User: The target is ribonuclease VapC from Thermodesulfobacteriota.

Target sequence: MGYMLDTNTCINLIKHRPASIQKKLSSIAVGEVAVSSMVAAELWYGVANSRKKKENQEALEDFFHHVDVLHWPKEAARLYGEIRTELKRNGTPIGAMDLLIAVHGMFLNTILVTDNEKEFAQVPGLKIENWVNR

Starting nanobody, numbered sequentially: QVQLVESGGGLVQAGGSLRLSCTASGYGYNIVLMAWYRQAPGKERELVAAIIPQGYIIYADSVKGRFTISRDNTKNTVSLQMDSLKPEDTAVYYCNAIARARGTFVVSEFWGQGTQVTVSS

Predicted structure:
């Protein structure tokens, strides 16, 4: 089973280094954990917007040695449009960036790892796990 | 490699029905999307319907309400029930699958040989 991490999970790994997440990540085989290029973009924004750019760049680059960074697949674009429309009709929209990340994970039939369970639970059929406080 | 085996095409009068079936087989892959495309003479290939394991379905506007796609995830089989057929539905129908190689995040696209559907007026 493959895992894809959302932005907040990555930030927690990089900045706070919680022991439970580090232990979980080290127990998962190489090639089973990835991030979307959308998540990578948000993380690089965090570096560019920070006071300690060089330090944060080095931390991010080190983190990217441990996970695959995947191009957002163009083949999922139509699925994104369908799901976004369904959520709007149901009165449960989520942020566009969060939905791009969720649809990437769904398209690859992976588990999305997030601590924002309330928001992502609104996407029917999305498999989620929370690695914080585990 | 993933192999797609199609069946169910043929000749039918307008207003009739046909059911297409496609089974995907191949070791080392997880199918993440199955679809039907069609191509009429002189036209580009177009999506008819698609389905993912989580149950989301896409239909072309021209077939909504007349065609129904379904998937048996345990057999990697997709079916297209085509009701209220029109001469405009005449085309070669192709099964399509997108599959992820196990142990990686690499995806590949696979196509069937196609099956002819002819709707006479």
């Amino acid at each position: 089973m493959g895992y894809m991490l959302d932005t907040n999970t990555c930030i927690n790994l990089i900045k706070h280094r919680p022991a439970s997440i580090q232990k979980k990540l080290s127990s998962i085989a190489v090639g089973e954990v990835a991030v979307s290029s959308m998540v990578a973009a948000e993380l690089w924004y965090g570096v560019a917007n920070s006071r300690k750019k060089k330090e944060n760049q080095e931390a991010l680059e080190d983190f990217f040695h441990h996970v695959d960074v995947l191009h957002w697949p163009k083949e999922a674009a139509r699925l994104y449009g369908e799901i976004r429309t369904e959520l709007k009709r149901n009165g449960t929209p989520i942020g566009a960036m969060d939905l791009l990340i969720a649809v990437h994970g769904m398209f690859l039939n992976t588990i999305l790892v997030t601590d924002n369970e309330k928001e992502f639970a609104q996407v029917p059929g999305l498999k989620i796990e929370n690695w914080v406080n585990r | 490699q993933v192999q797609l085996v199609e069946s169910g095409g043929g000749l039918v009068q307008a207003g009739g029905s046909l059911r297409l079936s496609c089974t995907a087989s191949g070791y080392g892959y997880n199918i993440v999307l199955m679809a039907w495309y069609r191509q009429a003479p002189g036209k580009e290939r177009e999506l008819v319907a698609a389905i993912i394991p989580q149950g989301y379905i896409i239909y072309a506007d021209s077939v909504k309400g007349r065609f129904t796609i379904s998937r048996d995830n345990t057999k990697n089989t997709v079916s297209l029930q085509m009701d209220s057929l029109k001469p405009e539905d005449t085309a070669v129908y192709y099964c399509n699958a997108i599959a992820r190689a196990r142990g990686t995040f690499v995806v590949s696209e696979f196509w069937g040989q196609g099956t002819q559907v002819t709707v006479s007026s």

Model: All structures and binding outcomes here come from a prediction model, not from measurement.

User: What happens with leucine in place of both Phe105 and Val107 in the binder's CDR3? Phe105 lies against target Gly2, Gly31 through Ala34, and Leu70; Val107 grazes target Leu108.

Model: Predicted binding is reduced, so the starting design remains the parent. Leu107 reaches target Pro73, Phe107 and Leu108, but Leu105 keeps only Ala34 and Leu70. That broad patch probably needs a ring to cover it.

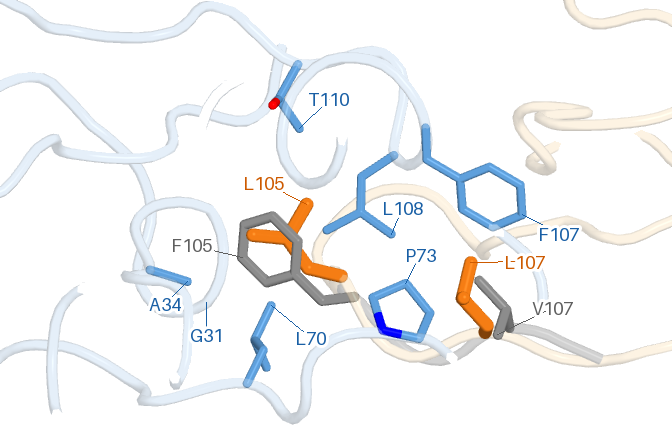
Leucine in place of Phe105 and Val107, near target Leu70 and Phe107, with old side chains gray, new ones orange and target residues blue. The close-ups each come from a single predicted structure, whose polar contacts are dashed; the text goes by what most predictions agree on, which may be fewer bonds.

User: And phenylalanine in place of Tyr56, in CDR2? The tyrosine contacts target Leu79, Ile83 and Met106 and hydrogen-bonds to the Pro124 backbone.

Model: The predicted effect is positive, and this variant becomes the parent. Phe56 rests against target Leu79, Glu82, Ile83, Glu86 and Pro124. Wider ring contact apparently outweighs the lost hydrogen bond.

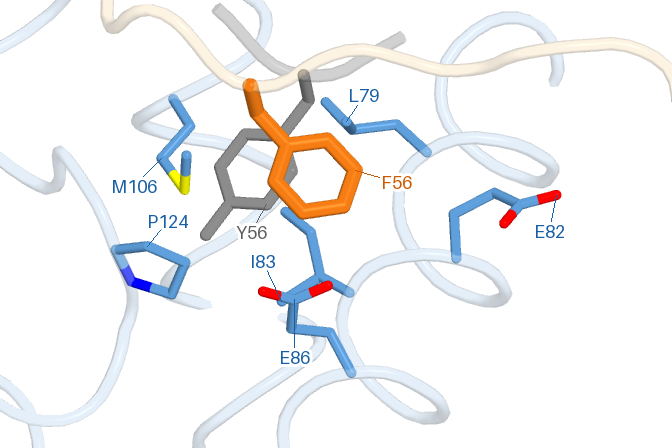
Phenylalanine in place of Tyr56, beside target Leu79, Ile83 and Pro124.

User: What about serine in place of Gln54, histidine in place of Tyr59 and aspartate in place of Phe105? Gln54 hydrogen-bonds to target Met106 and Asn109, Tyr59 has no lasting contact, and Phe105 covers its patch.

Model: Predicted binding is sharply reduced. The binder shifts, Ser54 loses both hydrogen bonds, His59 stays unengaged, and Asp105 meets only target Leu70 and His71. A charge probably suits the ring's largely nonpolar site poorly.

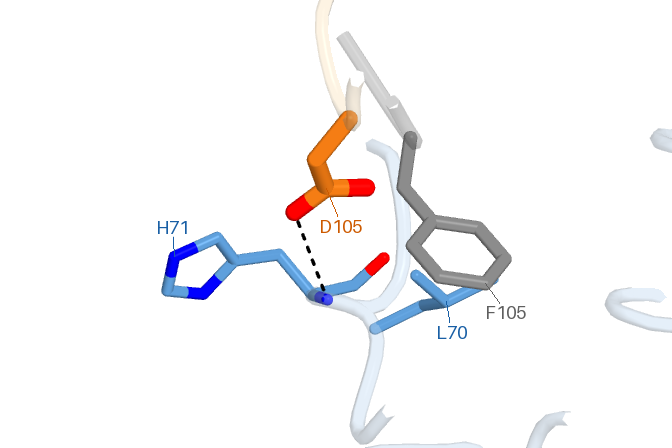
Aspartate in place of Phe105, near target Leu70 and His71, with the old binder overlaid on the new pose.

User: Leucine in place of both Phe56 and Ile98? Phe56 spans target Leu79 to Glu86, plus Pro124; Ile98 touches target Phe107.

Model: The pair is predicted to destabilize the complex. Leu98 adds target Glu75, but Leu56 retains only Leu79 and Ile83, suggesting it fills the site less well than a ring.

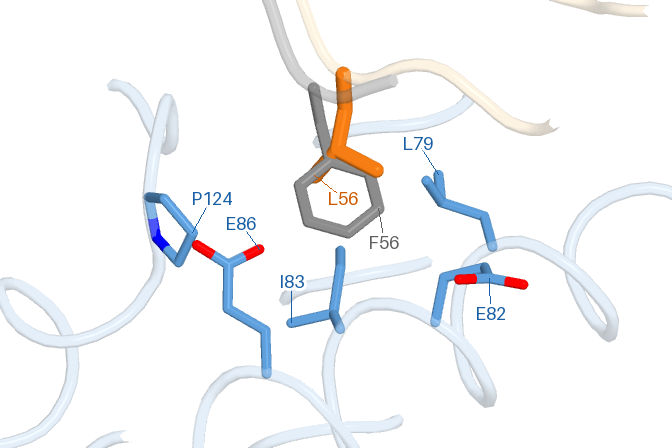
Leucine in place of Phe56, beside target Leu79 and Ile83.

User: Methionine in place of Gly103, which just brushes target Gly31?

Model: The predicted effect is negative. Methionine only skims target Val30, Gly31 and Glu32, while binder Phe56 loses target Pro124. The contacts explain little; the loop may need glycine's flexibility.

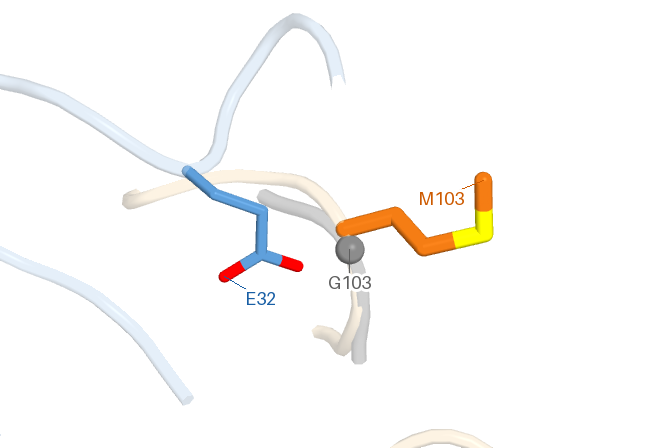
Methionine in place of Gly103, near target Glu32.

User: How about lysine in place of Arg100, glutamine in place of Gly103 and aspartate in place of Phe105? Arg100 lightly touches the target's N-terminus and Leu108 through Thr110; the others sit as before.

Model: Predicted binding is greatly reduced, and the model cannot place the binder reliably. Losing the Phe105 ring is a plausible cause, though these swaps cannot be separated.

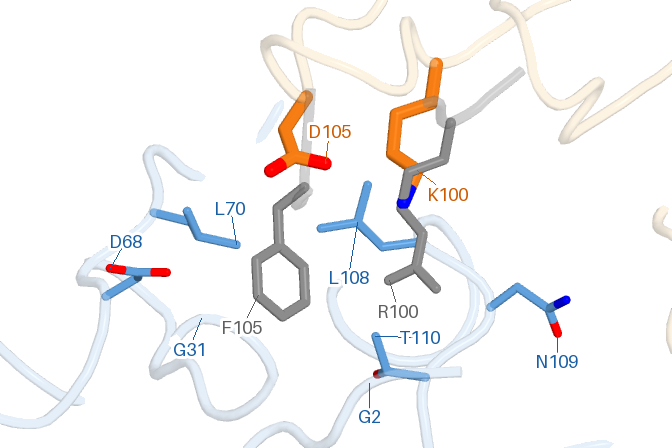
Aspartate in place of Phe105 and lysine in place of Arg100, with target Leu70 and Leu108.

User: Histidine in place of both Ile98 and Arg100, with serine in place of Gly103? The originals touch target Phe107, the Leu108 region and Gly31, respectively.

Model: These swaps are predicted to destabilize the complex. His98 contacts target Glu75 and Phe107, His100 only grazes Leu108, and Ser103 finds no partner. Histidine may lack arginine's reach.

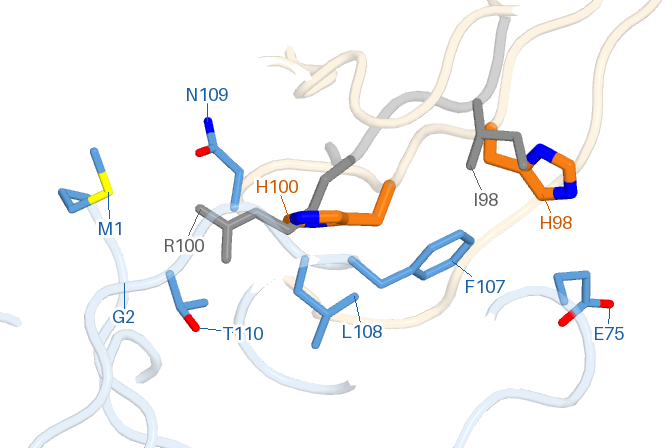
Histidine in place of Ile98 and Arg100, near target Phe107 and Leu108.

User: Alanine in place of Pro53 and glycine in place of Thr104? Pro53 leans on target Asn109; Thr104 has no consistent contact.

Model: Predicted binding is improved, making this the parent. Ala53 keeps target Asn109 and Gly104 brushes Gly31. Binder Gln54 trades its backbone hydrogen bond from target Met106 to Thr110, and binder Ile52 gains target Met106. Freer backbones may let the loops settle better.

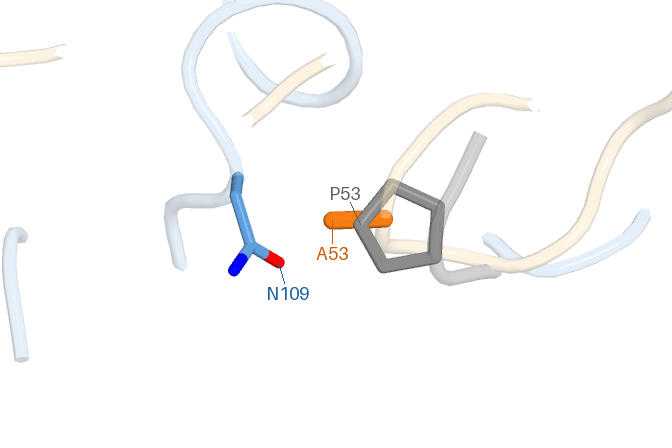
Alanine in place of Pro53, beside target Asn109.

User: Tyrosine in place of Phe56, proline in place of Ala101 and isoleucine in place of Val107? Phe56 occupies its site around target Ile83, Ala101 touches nothing steadily, and Val107 grazes target Leu108.

Model: The trio is predicted to stabilize the complex and is carried forward. Tyr56 contacts target Leu79, Ile83, Met106 and Pro124, and now hydrogen-bonds to Glu86. Ile107 skims more surface, and Pro101, still without contact, may stiffen CDR3. Since tyrosine earlier trailed phenylalanine, any benefit from it probably depends on its surroundings.

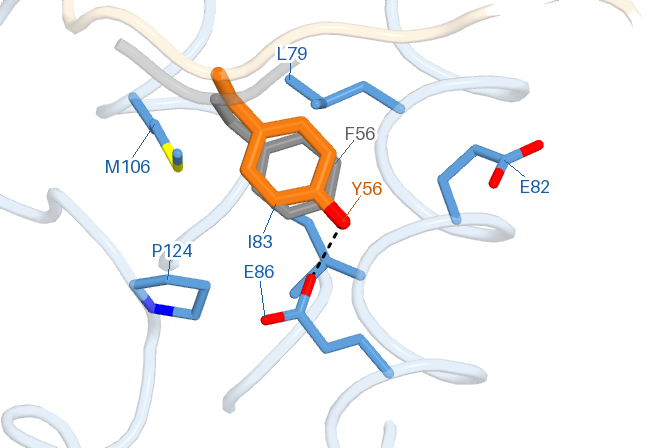
Tyrosine in place of Phe56, with target Ile83, Glu86 and Met106.

User: Glycine in place of Ile58 and histidine in place of Gly103? Ile58 lies across target Arg78, Leu79 and Glu82; Gly103 brushes Gly31.

Model: The predicted effect is strongly negative. His103 hydrogen-bonds to target Glu32, but Gly58 hardly reaches Glu82. Removing isoleucine's side chain likely leaves a gap along that helix.

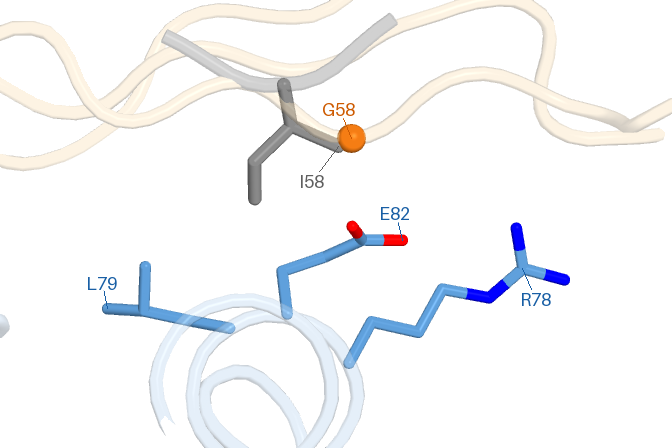
Glycine in place of Ile58, facing target Arg78, Leu79 and Glu82.

User: Asparagine in place of Ala53, proline in place of Tyr56 and leucine in place of Ile58? These contact target Asn109, the site around Ile83, and the helix at Leu79, respectively.

Model: Predicted binding is much reduced. Asn53 keeps target Asn109, but Pro56 loses Met106, Pro124 and the Glu86 bond, and Leu58 loses Leu79. Thinner packing is the likely cost.

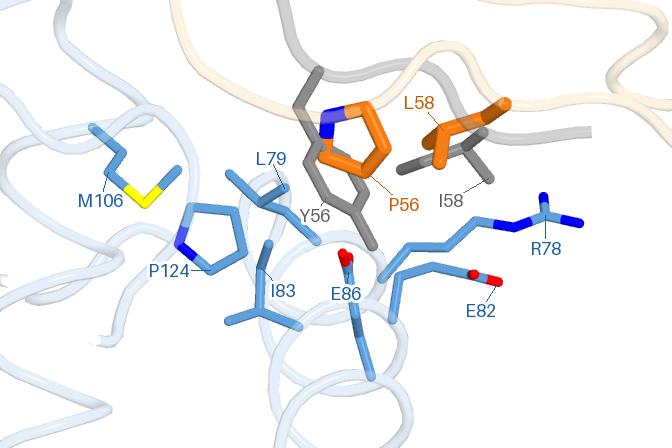
Proline in place of Tyr56 and leucine in place of Ile58, along target Leu79, Glu82 and Ile83.

User: What if proline returns in place of Ala53, threonine in place of Gly104 and valine in place of Ile107? Ala53 contacts target Asn109, Gly104 brushes Gly31, and Ile107 skims Pro73, Glu75, Phe107 and Leu108.

Model: Reverting is predicted to destabilize the complex greatly. Pro53 loosens from target Asn109, Thr104 still brushes Gly31, Val107 grazes only Leu108, and binder Gln54 loses its bond to target Thr110. The three parent residues seem to matter as a group, perhaps by positioning the loops.

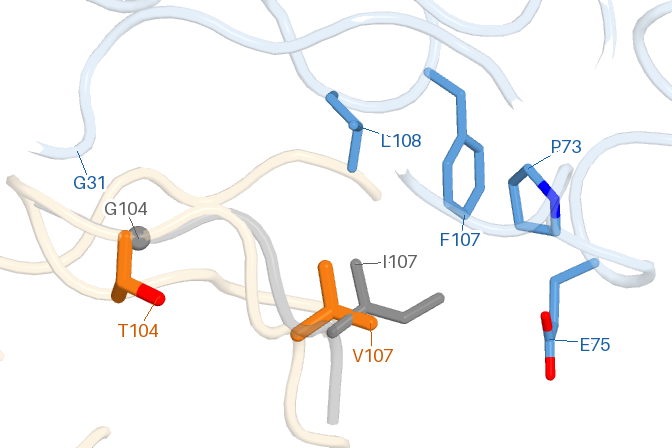
Valine in place of Ile107 and threonine in place of Gly104, near target Gly31 and Leu108.

User: Phenylalanine in place of Val32, in CDR1, and aspartate in place of Tyr56? Val32 sits against target Leu108, and Tyr56 bonds to target Glu86.

Model: The predicted effect is heavily negative, with no dependable binding pose. Aspartate may be repelled by target Glu82 and Glu86, and phenylalanine may crowd Leu108.

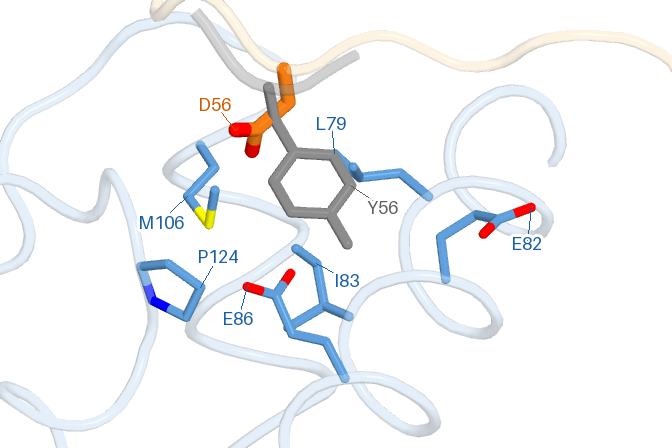
Aspartate in place of Tyr56, with target Glu82 and Glu86.

User: Methionine in place of Val32, isoleucine in place of Arg100 and tyrosine in place of Gly104? Val32 touches target Leu108, Arg100 hydrogen-bonds to that residue's backbone, and Gly104 brushes Gly31.

Model: Predicted binding is steeply reduced. Met32 keeps target Leu108, Ile100 cannot make the hydrogen bond, and Tyr104 goes unpartnered. Binder Phe105 also loses target Gly2 and Gly31, suggesting a disturbed CDR3.

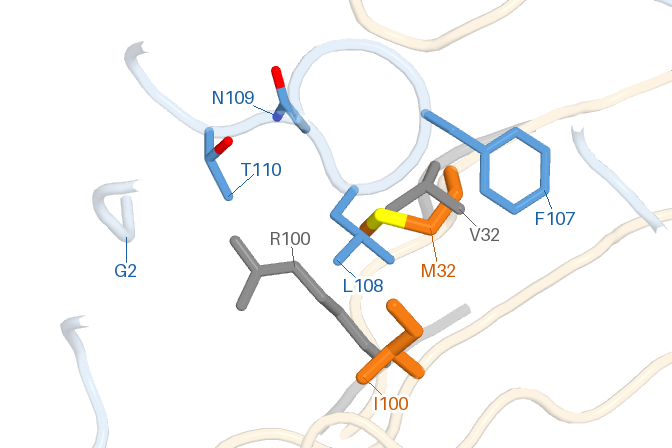
Methionine in place of Val32 and isoleucine in place of Arg100, around target Leu108.

User: Isoleucine in place of Asn30, with asparagine in place of both Val32 and Gln54? Asn30 has no stable contact, Val32 touches target Leu108, and Gln54 bonds to target Asn109 and Thr110.

Model: The predicted effect is negative. Ile30 grazes target Asn109, Asn32 bonds to the Phe107 backbone, and Asn54 switches to the Pro124 and Gly125 backbones. A polar side chain against target Leu108 may cost more than its bond returns.

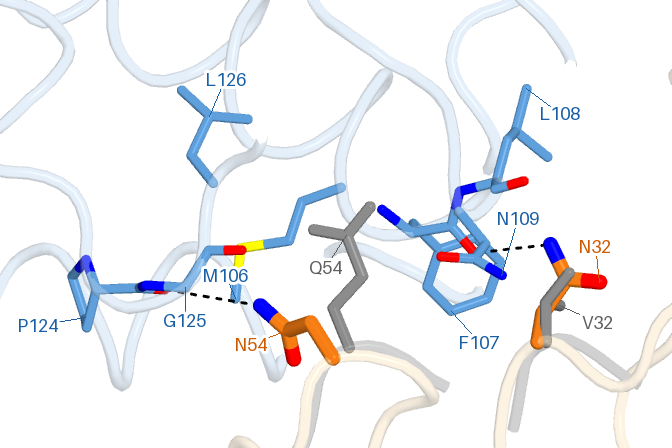
Asparagine in place of Val32 and Gln54, near target Phe107, Leu108 and Gly125.

User: Serine in place of both Tyr59 and Phe105? Tyr59 skims target Arg78, while Phe105's patch now includes target Asp68 and Thr110.

Model: This variant is predicted to destabilize the complex severely. Ser59 loses contact, and Ser105 only brushes target Leu70. Serine is probably far too small to replace the Phe105 ring.

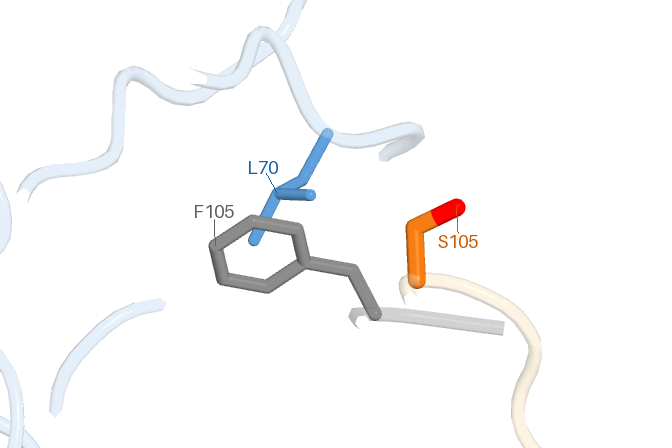
Serine in place of Phe105, near target Leu70, with the old binder overlaid on the new pose.

User: Tryptophan in place of Arg100, which bonds to the target's Leu108 backbone?

Model: Predicted binding is greatly reduced by this swap alone. Trp100 rests on target Leu108 without the hydrogen bond, and binder Phe105 loses target Gly2 and Thr110. Arginine's slender, flexible hydrogen-bond donor apparently fits where a bulky ring disturbs its neighbors.

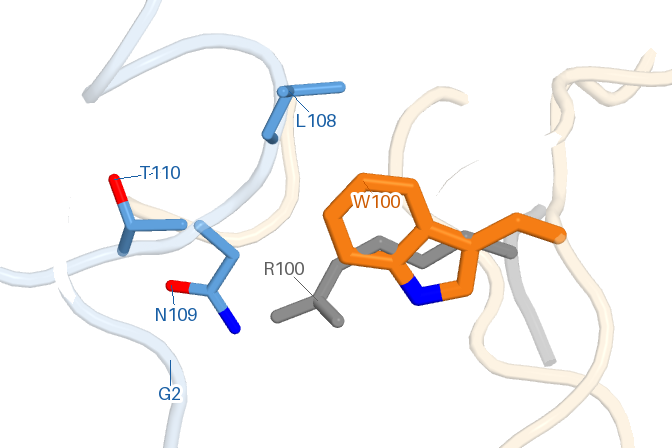
Tryptophan in place of Arg100, beside target Gly2, Leu108 and Thr110.

User: And asparagine in place of Gln54 by itself? Gln54 contacts target Met106 and Lys127 and bonds to Asn109 and Thr110.

Model: Predicted binding is essentially unchanged, and the parent stays. Asn54 keeps target Met106 and bonds to the Pro124 and Gly125 backbones, apparently an even trade. That points to the CDR1 swaps as the likelier problem in the earlier Asn54 variant.

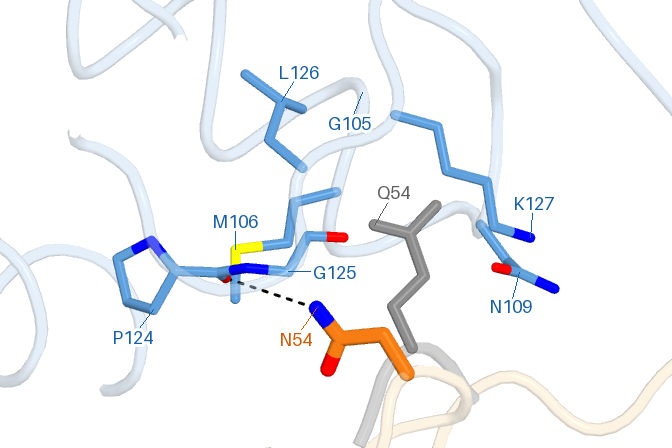
Asparagine in place of Gln54, near target Met106, Pro124 and Gly125.

User: Which design comes out best, and what does this target want?

Model: The best carries Ala53, Pro101, Gly104 and Ile107, with Tyr56 restored. Its predicted binding is greatly improved over the start, with a confidently modelled interface.

Its sequence: QVQLVESGGGLVQAGGSLRLSCTASGYGYNIVLMAWYRQAPGKERELVAAIIAQGYIIYADSVKGRFTISRDNTKNTVSLQMDSLKPEDTAVYYCNAIARPRGGFVISEFWGQGTQVTVSS

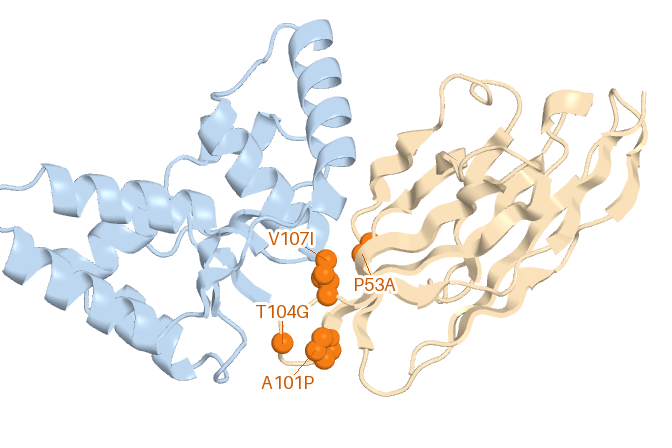
The final complex, with the target pale blue, the binder pale orange and side chains that differ from the start as orange spheres.

The predictions favor two aromatic anchors on the binder: Phe105 over target Ala34 and Leu70, and tyrosine or phenylalanine at 56 against target Leu79, Ile83 and Pro124. Nonpolar binder residues support them, with Ile58 along the target's helix, Val32 on target Leu108 and Ile98 on target Phe107. For hydrogen bonds, they favor Arg100 and an amide at 54, either glutamine or asparagine. Ala53, Gly104 and Ile107 are favored together.

They disfavor small or acidic replacements for either anchor, removing the side chain at 58, tryptophan at 100, and replacing Gly103, though most of those swaps appear only in combination.